# Binding the edge of a sheet on a universal stress protein

An exposed β-strand poses a double chemical problem. Its backbone offers hydrogen bonds that need precisely placed partners, while the side chains around it mix greasy surface with charge. Our target, a nucleotide-binding universal stress protein of the UspA family, presents such an edge to a 64-residue minibinder.

Here is the target: MPDIVVVGVDGSETATKAAETARNLAAALGAKLHVVTAFEGDRVSLHGAGSERAIVFGDPGREAKATASKVAAGLDQEGVEIEAFSAVGNPAQALIAHAENHNASVIVVGNRRMKGLARVLGSVANTVAHKAPCDVYIADTVE

And here is the starting binder: MSPERRRALRLGQEIARAIGEEPTYTDDRDRFPDSVVFAGRNPRTGKVHIIIIRVDSPRSARVQ

Predicted complex (target, then binder):
Amino acid sequence: MPDIVVVGVDGSETATKAAETARNLAAALGAKLHVVTAFEGDRVSLHGAGSERAIVFGDPGREAKATASKVAAGLDQEGVEIEAFSAVGNPAQALIAHAENHNASVIVVGNRRMKGLARVLGSVANTVAHKAPCDVYIADTVE
Amino acid sequence: MSPERRRALRLGQEIARAIGEEPTYTDDRDRFPDSVVFAGRNPRTGKVHIIIIRVDSPRSARVQ
């Protein structure tokens, strides 16, 4: 079975830089790249005024898949198989579960402040680093 | 150092080198007791990425 590298993206430029690093890692390892966007369940919001309010339903799963697909398309590189996914849950849980479900070899997460080795990790990076079922690569996303 | 940790050390060095990064081992057992931690420095950009290899992962267990 080929190795799988998983990276989380949220549409931000910061997350896209982490995904570029993940693509390069996947190419170097001869692995597939899974680009994953986490989403919470269905969303309901109220629109309108007074007694004629309407409930508007979002489709966060479709939006998450579209985000991942856009990033994956921008990463396209000969020799690297790239696939986009959406996954339900908070970002860290979604990435960890996806890696478990696909037997991934590496999870890539971004981190803004790389002051020395593993000195300051954001909440997603810290949770993934401690709880992932596989190896973790923390990418410097500073502009 | 245990044989499991030696295998994880070799794997982390192999991963860093495969992507053109210079690996530096970091003793971070207080924070990550079940892992070996590397800084992978890209010599072209100067950026530093952190590589965390689980000592007991299936991938590191296969490295001799």
């Amino acid at each position: 079975m080929p190795d799988i590298v998983v990276v989380g993206v949220d549409g931000s430029e910061t997350a896209t830089k982490a995904a570029e690093t993940a693509r390069n890692l996947a190419a170097a390892l001869g692995a597939k790249l899974h680009v994953v966007t986490a989403f919470e369940g269905d969303r309901v919001s109220l629109h309108g005024a007074g007694s004629e309010r309407a409930i508007v339903f979002g489709d966060p799963g479709r939006e998450a898949k579209a985000t991942a697909s856009k990033v994956a398309a921008g990463l396209d590189q000969e020799g690297v198989e790239i696939e986009a996914f959406s996954a339900v849950g908070n970002p860290a849980q979604a990435l960890i579960a996806h890696a478990e479900n696909h037997n991934a070899s590496v999870i890539v997460v971004g981190n803004r402040r790389m002051k020395g080795l593993a000195r300051v990790l954001g909440s997603v990076a810290n949770t993934v680093a401690h709880k992932a079922p596989c190896d973790v690569y923390i990418a410097d996303t500073v502009e | 150092m245990s044989p499991e940790r030696r295998r994880a050390l070799r794997l982390g060095q192999e991963i860093a080198r495969a992507i053109g990064e210079e690996p530096t081992y970091t003793d971070d057992r207080d924070r990550f007791p079940d892992s070996v931690v590397f800084a992978g420095r890209n010599p072209r950009t100067g950026k530093v990425h952190i590589i965390i290899i689980r000592v007991d992962s299936p991938r590191s267990a296969r490295v001799q």

The structures and binding effects I describe all come from computation, so take them as plausible estimates that nobody has measured.

The binder's third strand pairs with the target's backbone at Val136 and Ile138, and its first helix rests against target Leu25 and Tyr137. Each variant is built on the best design so far, which I call the baseline, and is compared with it.

## I53N

Here's my read on I53N: probably a loss in predicted affinity. Binder Ile53, in the third strand, lies against target Asp135, and asparagine does too, although binder Arg31 loses a hydrogen bond to the backbone of target Ala118. The local contacts explain little, but asparagine may suit a strand less well. We keep isoleucine.

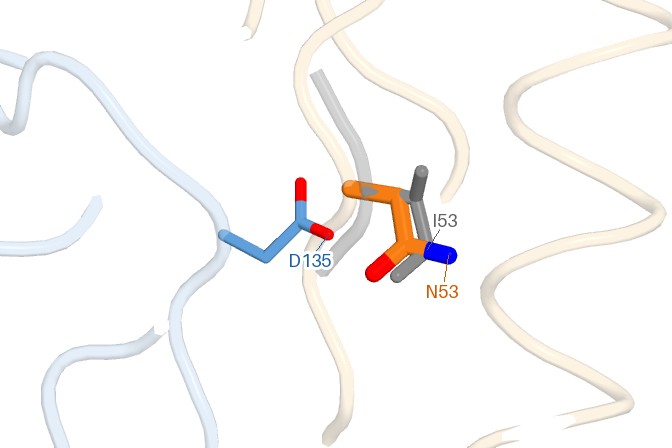
I53N beside target Asp135, with the old side chain in gray, the new one in orange and the target's residues in blue. These views use one predicted model apiece and draw its polar contacts as dashes; the description keeps to bonds found in a majority of the models.

## R59M

R59M seems to enhance predicted affinity greatly. In the binder's second helix, Arg59 forms a salt bridge with target Asp3. Methionine gives that up and settles against target Asp3, Ser105, Val106 and Asp135. I infer that a flexible, nonpolar chain covering this patch is worth more than the ion pair. R59M enters the baseline.

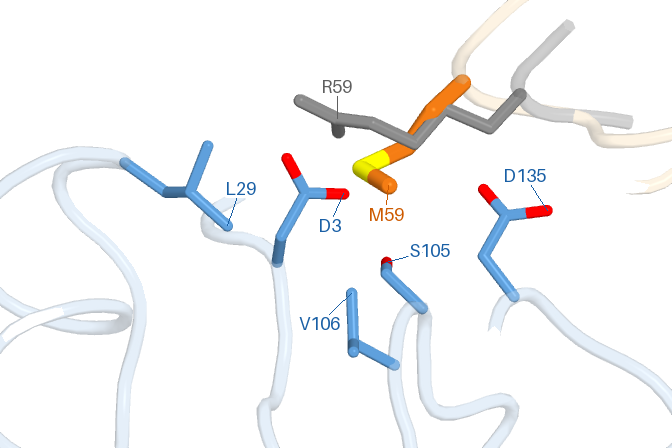
R59M among target Asp3, Leu29, Ser105, Val106 and Asp135.

## E21M+R31I

If this binder is edited by E21M+R31I, it is expected to bind less strongly. Both are loop positions: binder Glu21 hydrogen-bonds to target Tyr137, and the backbone of binder Arg31 to target His130. Their nonpolar replacements only graze those partners. Losing the bonds apparently outweighs removing a positive charge near target Arg119, though I can't apportion the cost. Neither substitution stays.

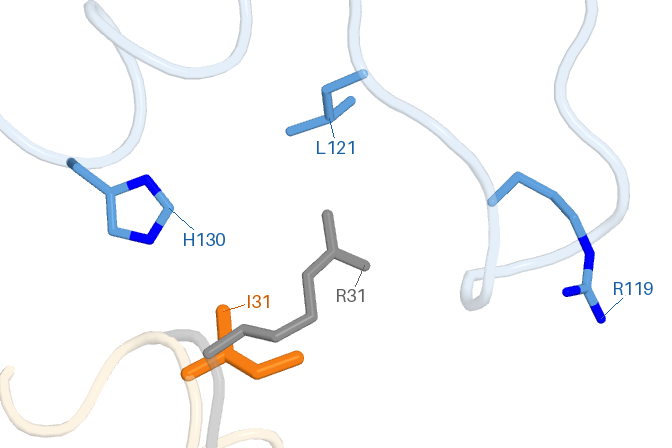
R31I with target Arg119, Leu121 and His130.

## H49D

For binding to the target, H49D is predicted to be beneficial. In the baseline, His49 of the binder's third strand rests on target Tyr137, Ala139 and Asp140. Aspartate still touches the first two, and hydrogen-bonds to Tyr137 and the backbone of Asp140. A compact hydrogen-bond acceptor seems to suit this spot, and we carry it forward.

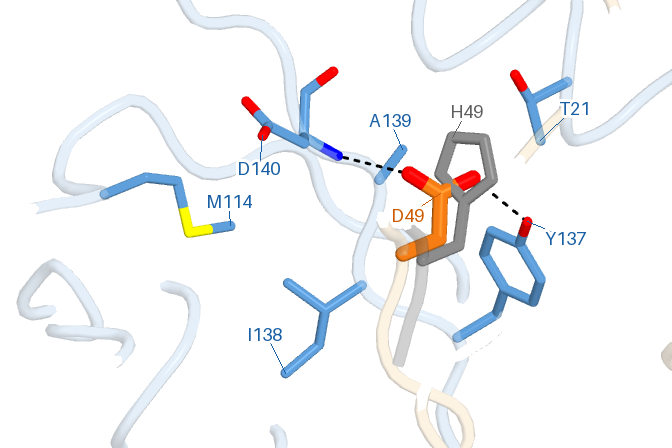
H49D with target Tyr137, Ala139, Asp140 and their neighbors.

## I52W

My read on I52W is a probable loss in modelled affinity. Binder Ile52 pairs with the backbone of target Val136 and touches target Ala129. Tryptophan keeps both interactions and adds packing against target His130 and Val136, but binder Phe32 loses contact with Ala129. The big ring may be crowding its neighbor, so more contact need not mean a better fit. Isoleucine remains.

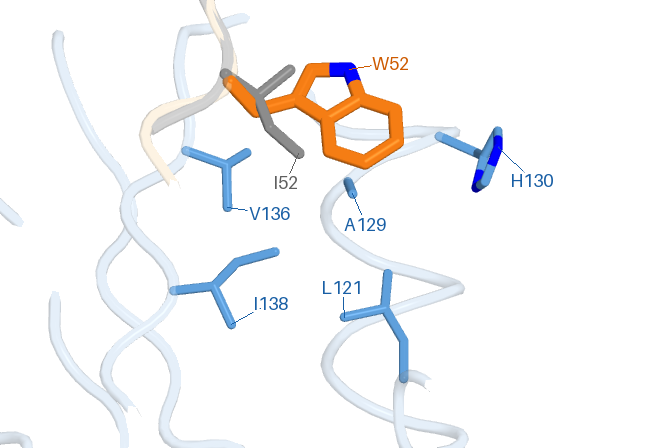
I52W among target Leu121, Ala129, His130, Val136 and Ile138.

## S57R

S57R seems to diminish computed affinity. Ser57, in a binder loop, hydrogen-bonds to target Asp135. Arginine merely brushes target Pro133, Cys134 and Asp135, and binder Met59 slips off target Ser105. Despite its complementary charge, arginine is probably too long to replace serine's close bond. The baseline stands.

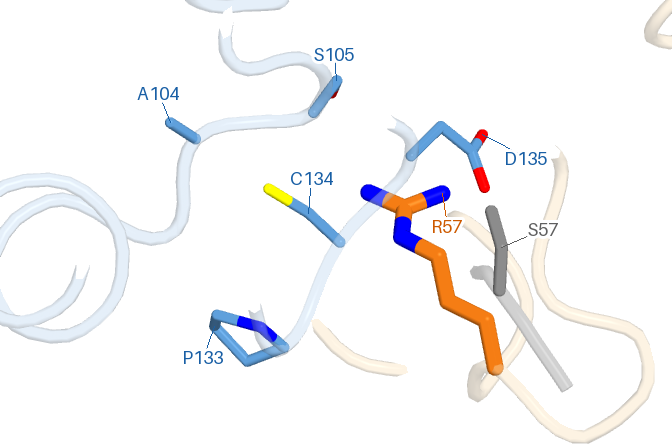
S57R near target Ser105, Pro133, Cys134 and Asp135.

## I19V+I52W

With I19V+I52W, the binder is predicted to bind far less strongly. In its first helix, Ile19 spans target Leu25 and Tyr137, while the shorter valine reaches only Leu25. Binder Trp52 makes the same contacts as before, and binder Phe32 now loses both target Ala129 and His130. Since the pair fares worse than I52W alone, shortening position 19 likely adds a cost. We take neither.

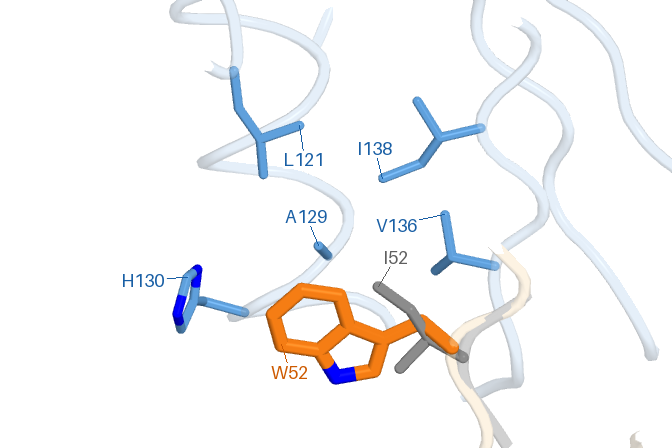
I52W in the paired variant, with target Leu121, Ala129, His130, Val136 and Ile138.

## N42E+S57D

For predicted binding, N42E+S57D is detrimental. Asn42, in the binder's second strand, only skims target Thr21 and Tyr137, and glutamate finds no lasting partner. Neither does binder Asp57, which forfeits serine's bond to target Asp135. Repulsion between the aspartates is plausible, but this variant doesn't isolate it. Both substitutions are dropped.

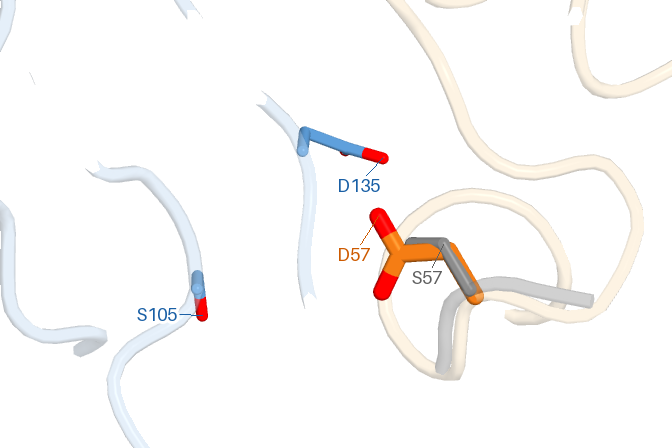
S57D with target Ser105 and Asp135.

## I52V

Here's my read on I52V: probably no real difference in computed affinity. Valine loses the side-chain contact with target Ala129 but preserves the backbone bond to target Val136, while binder Phe32 picks up target Leu121. A smaller, strand-friendly residue appears tolerable. With no gain, the baseline keeps Ile52.

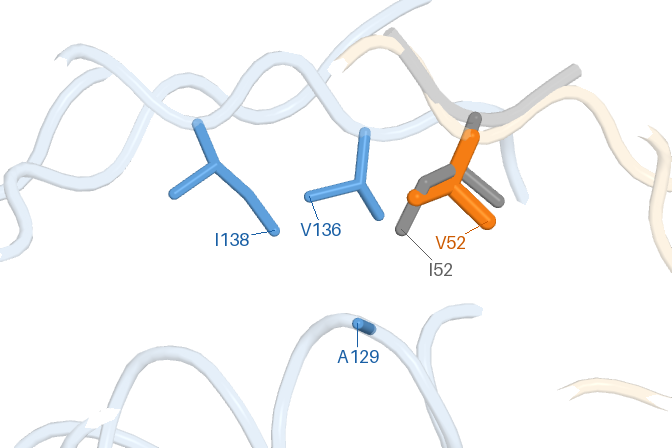
I52V beside target Ala129, Val136 and Ile138.

## S57Y

S57Y appears to diminish predicted affinity sharply. The binder's loop trades its hydrogen bond to target Asp135 for a ring lying against target Pro133. Tyrosine has a hydroxyl too, but presumably holds it too far out. Like arginine and aspartate, it fails to reproduce serine's bond, and serine stays.

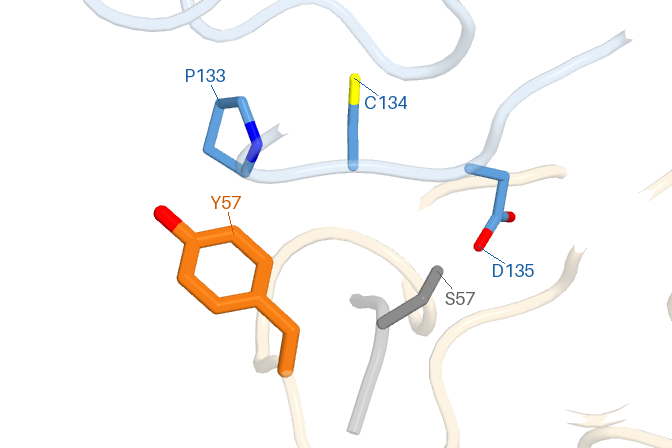
S57Y with target Pro133, Cys134 and Asp135.

## E21H+I52L

If we apply E21H+I52L, the binder is expected to bind about as strongly. Its His21 touches and hydrogen-bonds to target Tyr137, just as glutamate does. Its Leu52 retains the backbone pairing while shifting its packing from target Ala129 to Val136 and Ile138. These look like even trades, and the baseline is unchanged.

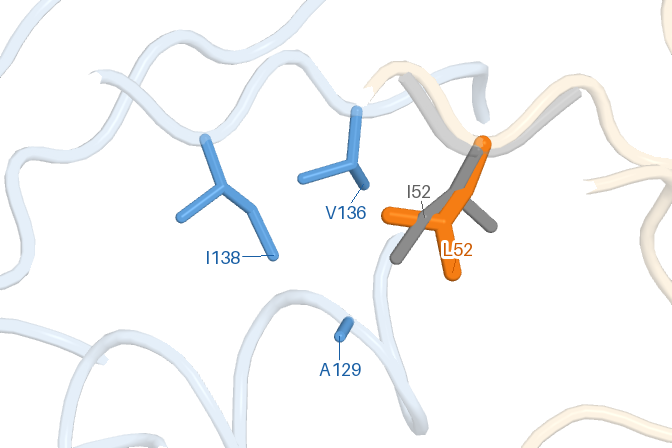
I52L beside target Ala129, Val136 and Ile138.

## I19M+E21H

For binding, I19M+E21H is modelled as beneficial. Binder Met19 keeps isoleucine's contacts with target Leu25 and Tyr137 and extends to target Asn24. Binder His21 again preserves the bond to Tyr137, and binder Met59 gains contact with target Asp135. Methionine's reach is a tempting explanation, although neither substitution is tested alone. Both join the baseline.

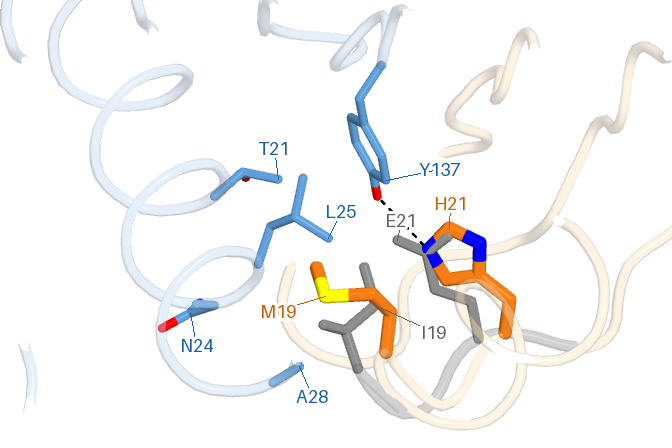
I19M+E21H with target Thr21, Asn24, Leu25, Ala28 and Tyr137.

## R44D

My read on R44D is that predicted affinity probably stays about level. Arg44, in a binder loop, leans on target Asn24, whereas aspartate hydrogen-bonds to it. That neutral amide seems to accept either charge nearby. We stay with arginine.

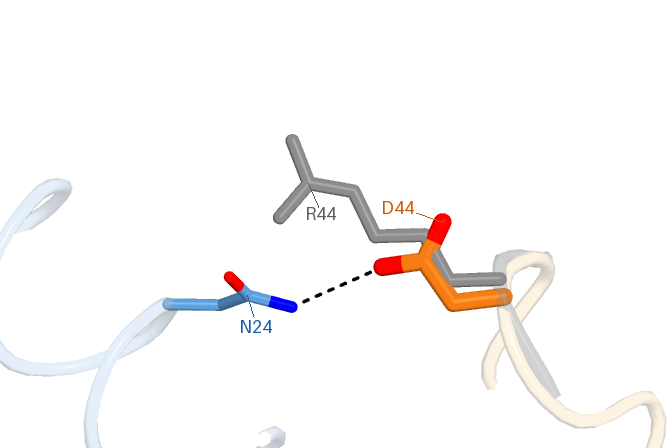
R44D next to target Asn24.

## T26I+F38V+I50M

T26I+F38V+I50M seems to enhance modelled affinity. Binder Thr26, in a loop, has no lasting target contact, but isoleucine reaches the nonpolar target Leu117. Position 38, in the binder's second strand, stays out of steady contact. Binder Met50, like isoleucine, lies against target Arg119 and Ile138 and keeps the strand pairing.

Elsewhere, binder Ile15 meets target Tyr137 and the backbone of binder Val48 bonds to target Asp140, while binder His21 and Arg44 let go of target Tyr137 and Asn24, respectively. Added nonpolar packing may help, but no single substitution can claim the gain. All three go forward.

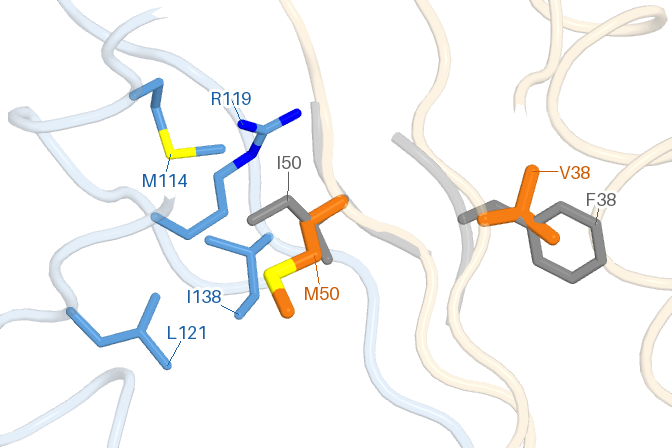
F38V and I50M with target Met114, Arg119, Leu121 and Ile138.

## V48T+R54P

Edited by V48T+R54P, the binder is predicted to hold the target less strongly. Both positions are in its third strand. Binder Val48 touches target Arg119 and bonds through its backbone to target Asp140, whereas threonine makes only glancing contact. Binder Pro54 rests on target Cys134 and Asp135 but loses arginine's hydrogen bonds to Asp135 and the backbone of target Ala132. Proline has no hydrogen-bond donor, which could account for part of the loss. Neither is kept.

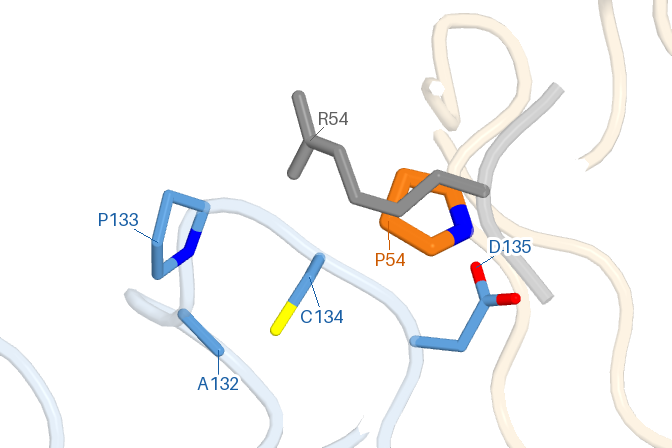
R54P with target Ala132, Pro133, Cys134 and Asp135.

## F32Y+V48S+D49Y

For binding to the target, F32Y+V48S+D49Y is computed to be detrimental. In its loop, binder Tyr32 covers target Ala129 and His130 as phenylalanine does. Binder Ser48 leaves target Arg119 but adds hydrogen bonds to the backbones of target Met114 and Asp140. Binder Tyr49 still touches target Tyr137, yet loses aspartate's bonds to Tyr137 and Asp140. I suspect that loss matters, though the three effects are entangled. The baseline holds.

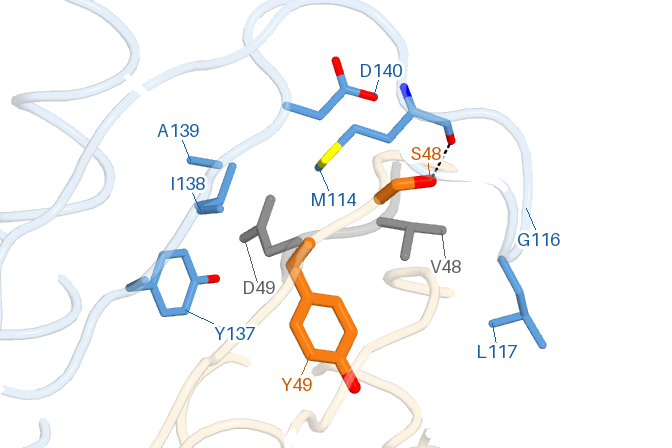
V48S and D49Y with target Met114, Leu117, Tyr137, Asp140 and their neighbors.

## V48T+D49N

Here's my read on V48T+D49N: probably no real change in predicted affinity. Binder Thr48 again gives up valine's contacts, barely reaching target Met114 and Asp140. Binder Asn49 keeps aspartate's bonds to target Tyr137 and Asp140 and also touches target Ala139. This suggests that shape and hydrogen bonding matter more than charge at position 49. We adopt neither.

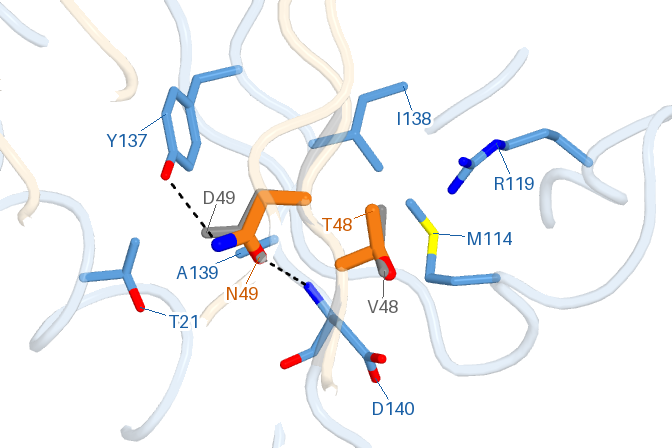
V48T+D49N with target Met114, Arg119, Tyr137, Ala139 and Asp140.

## What this target asks of a binder

The best design overall carries I19M+E21H+T26I+F38V+H49D+I50M+R59M. It is predicted to bind far better than the start, and its interface is modelled with confidence.

Here is its sequence: MSPERRRALRLGQEIARAMGHEPTYIDDRDRFPDSVVVAGRNPRTGKVDMIIIRVDSPMSARVQ

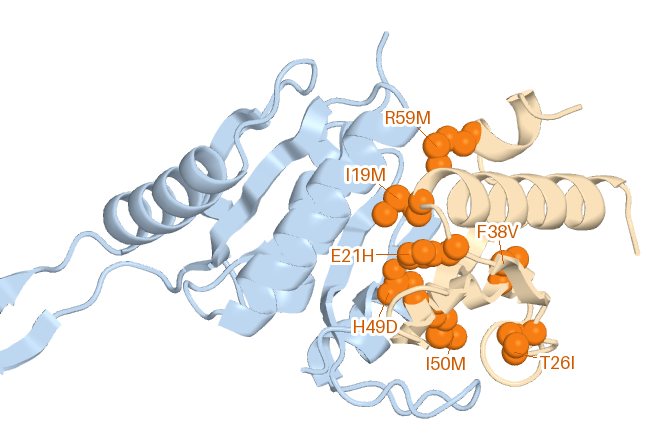
The whole final complex, with the target in pale blue, the binder in pale orange and side chains that differ from the start as orange spheres.

The predictions favor a paired strand at the center, with binder positions 50 and 52 bonding to the backbones of target Ile138 and Val136. Along that binder strand, they favor a compact hydrogen-bond acceptor at 49, medium-sized nonpolar side chains at 50, 52 and 53, and probably hydrogen-bond donors at 54.

Around it, they favor methionine at binder position 59, the clearest single gain, and serine at 57 to bond with target Asp135. More tentatively, because these come from combined substitutions, they favor a long nonpolar chain at 19 against the target's helix and isoleucine at 26 against target Leu117.

They disfavor tryptophan at binder position 52, asparagine at 53 and large residues at 57. Variants that shorten 19, make both 21 and 31 nonpolar, or include tyrosine at 49, proline at 54 or aspartate at 57 also fall behind. On this edge, the predictions reward added packing when it leaves the close hydrogen bonds along the strand intact and gives neighboring side chains room.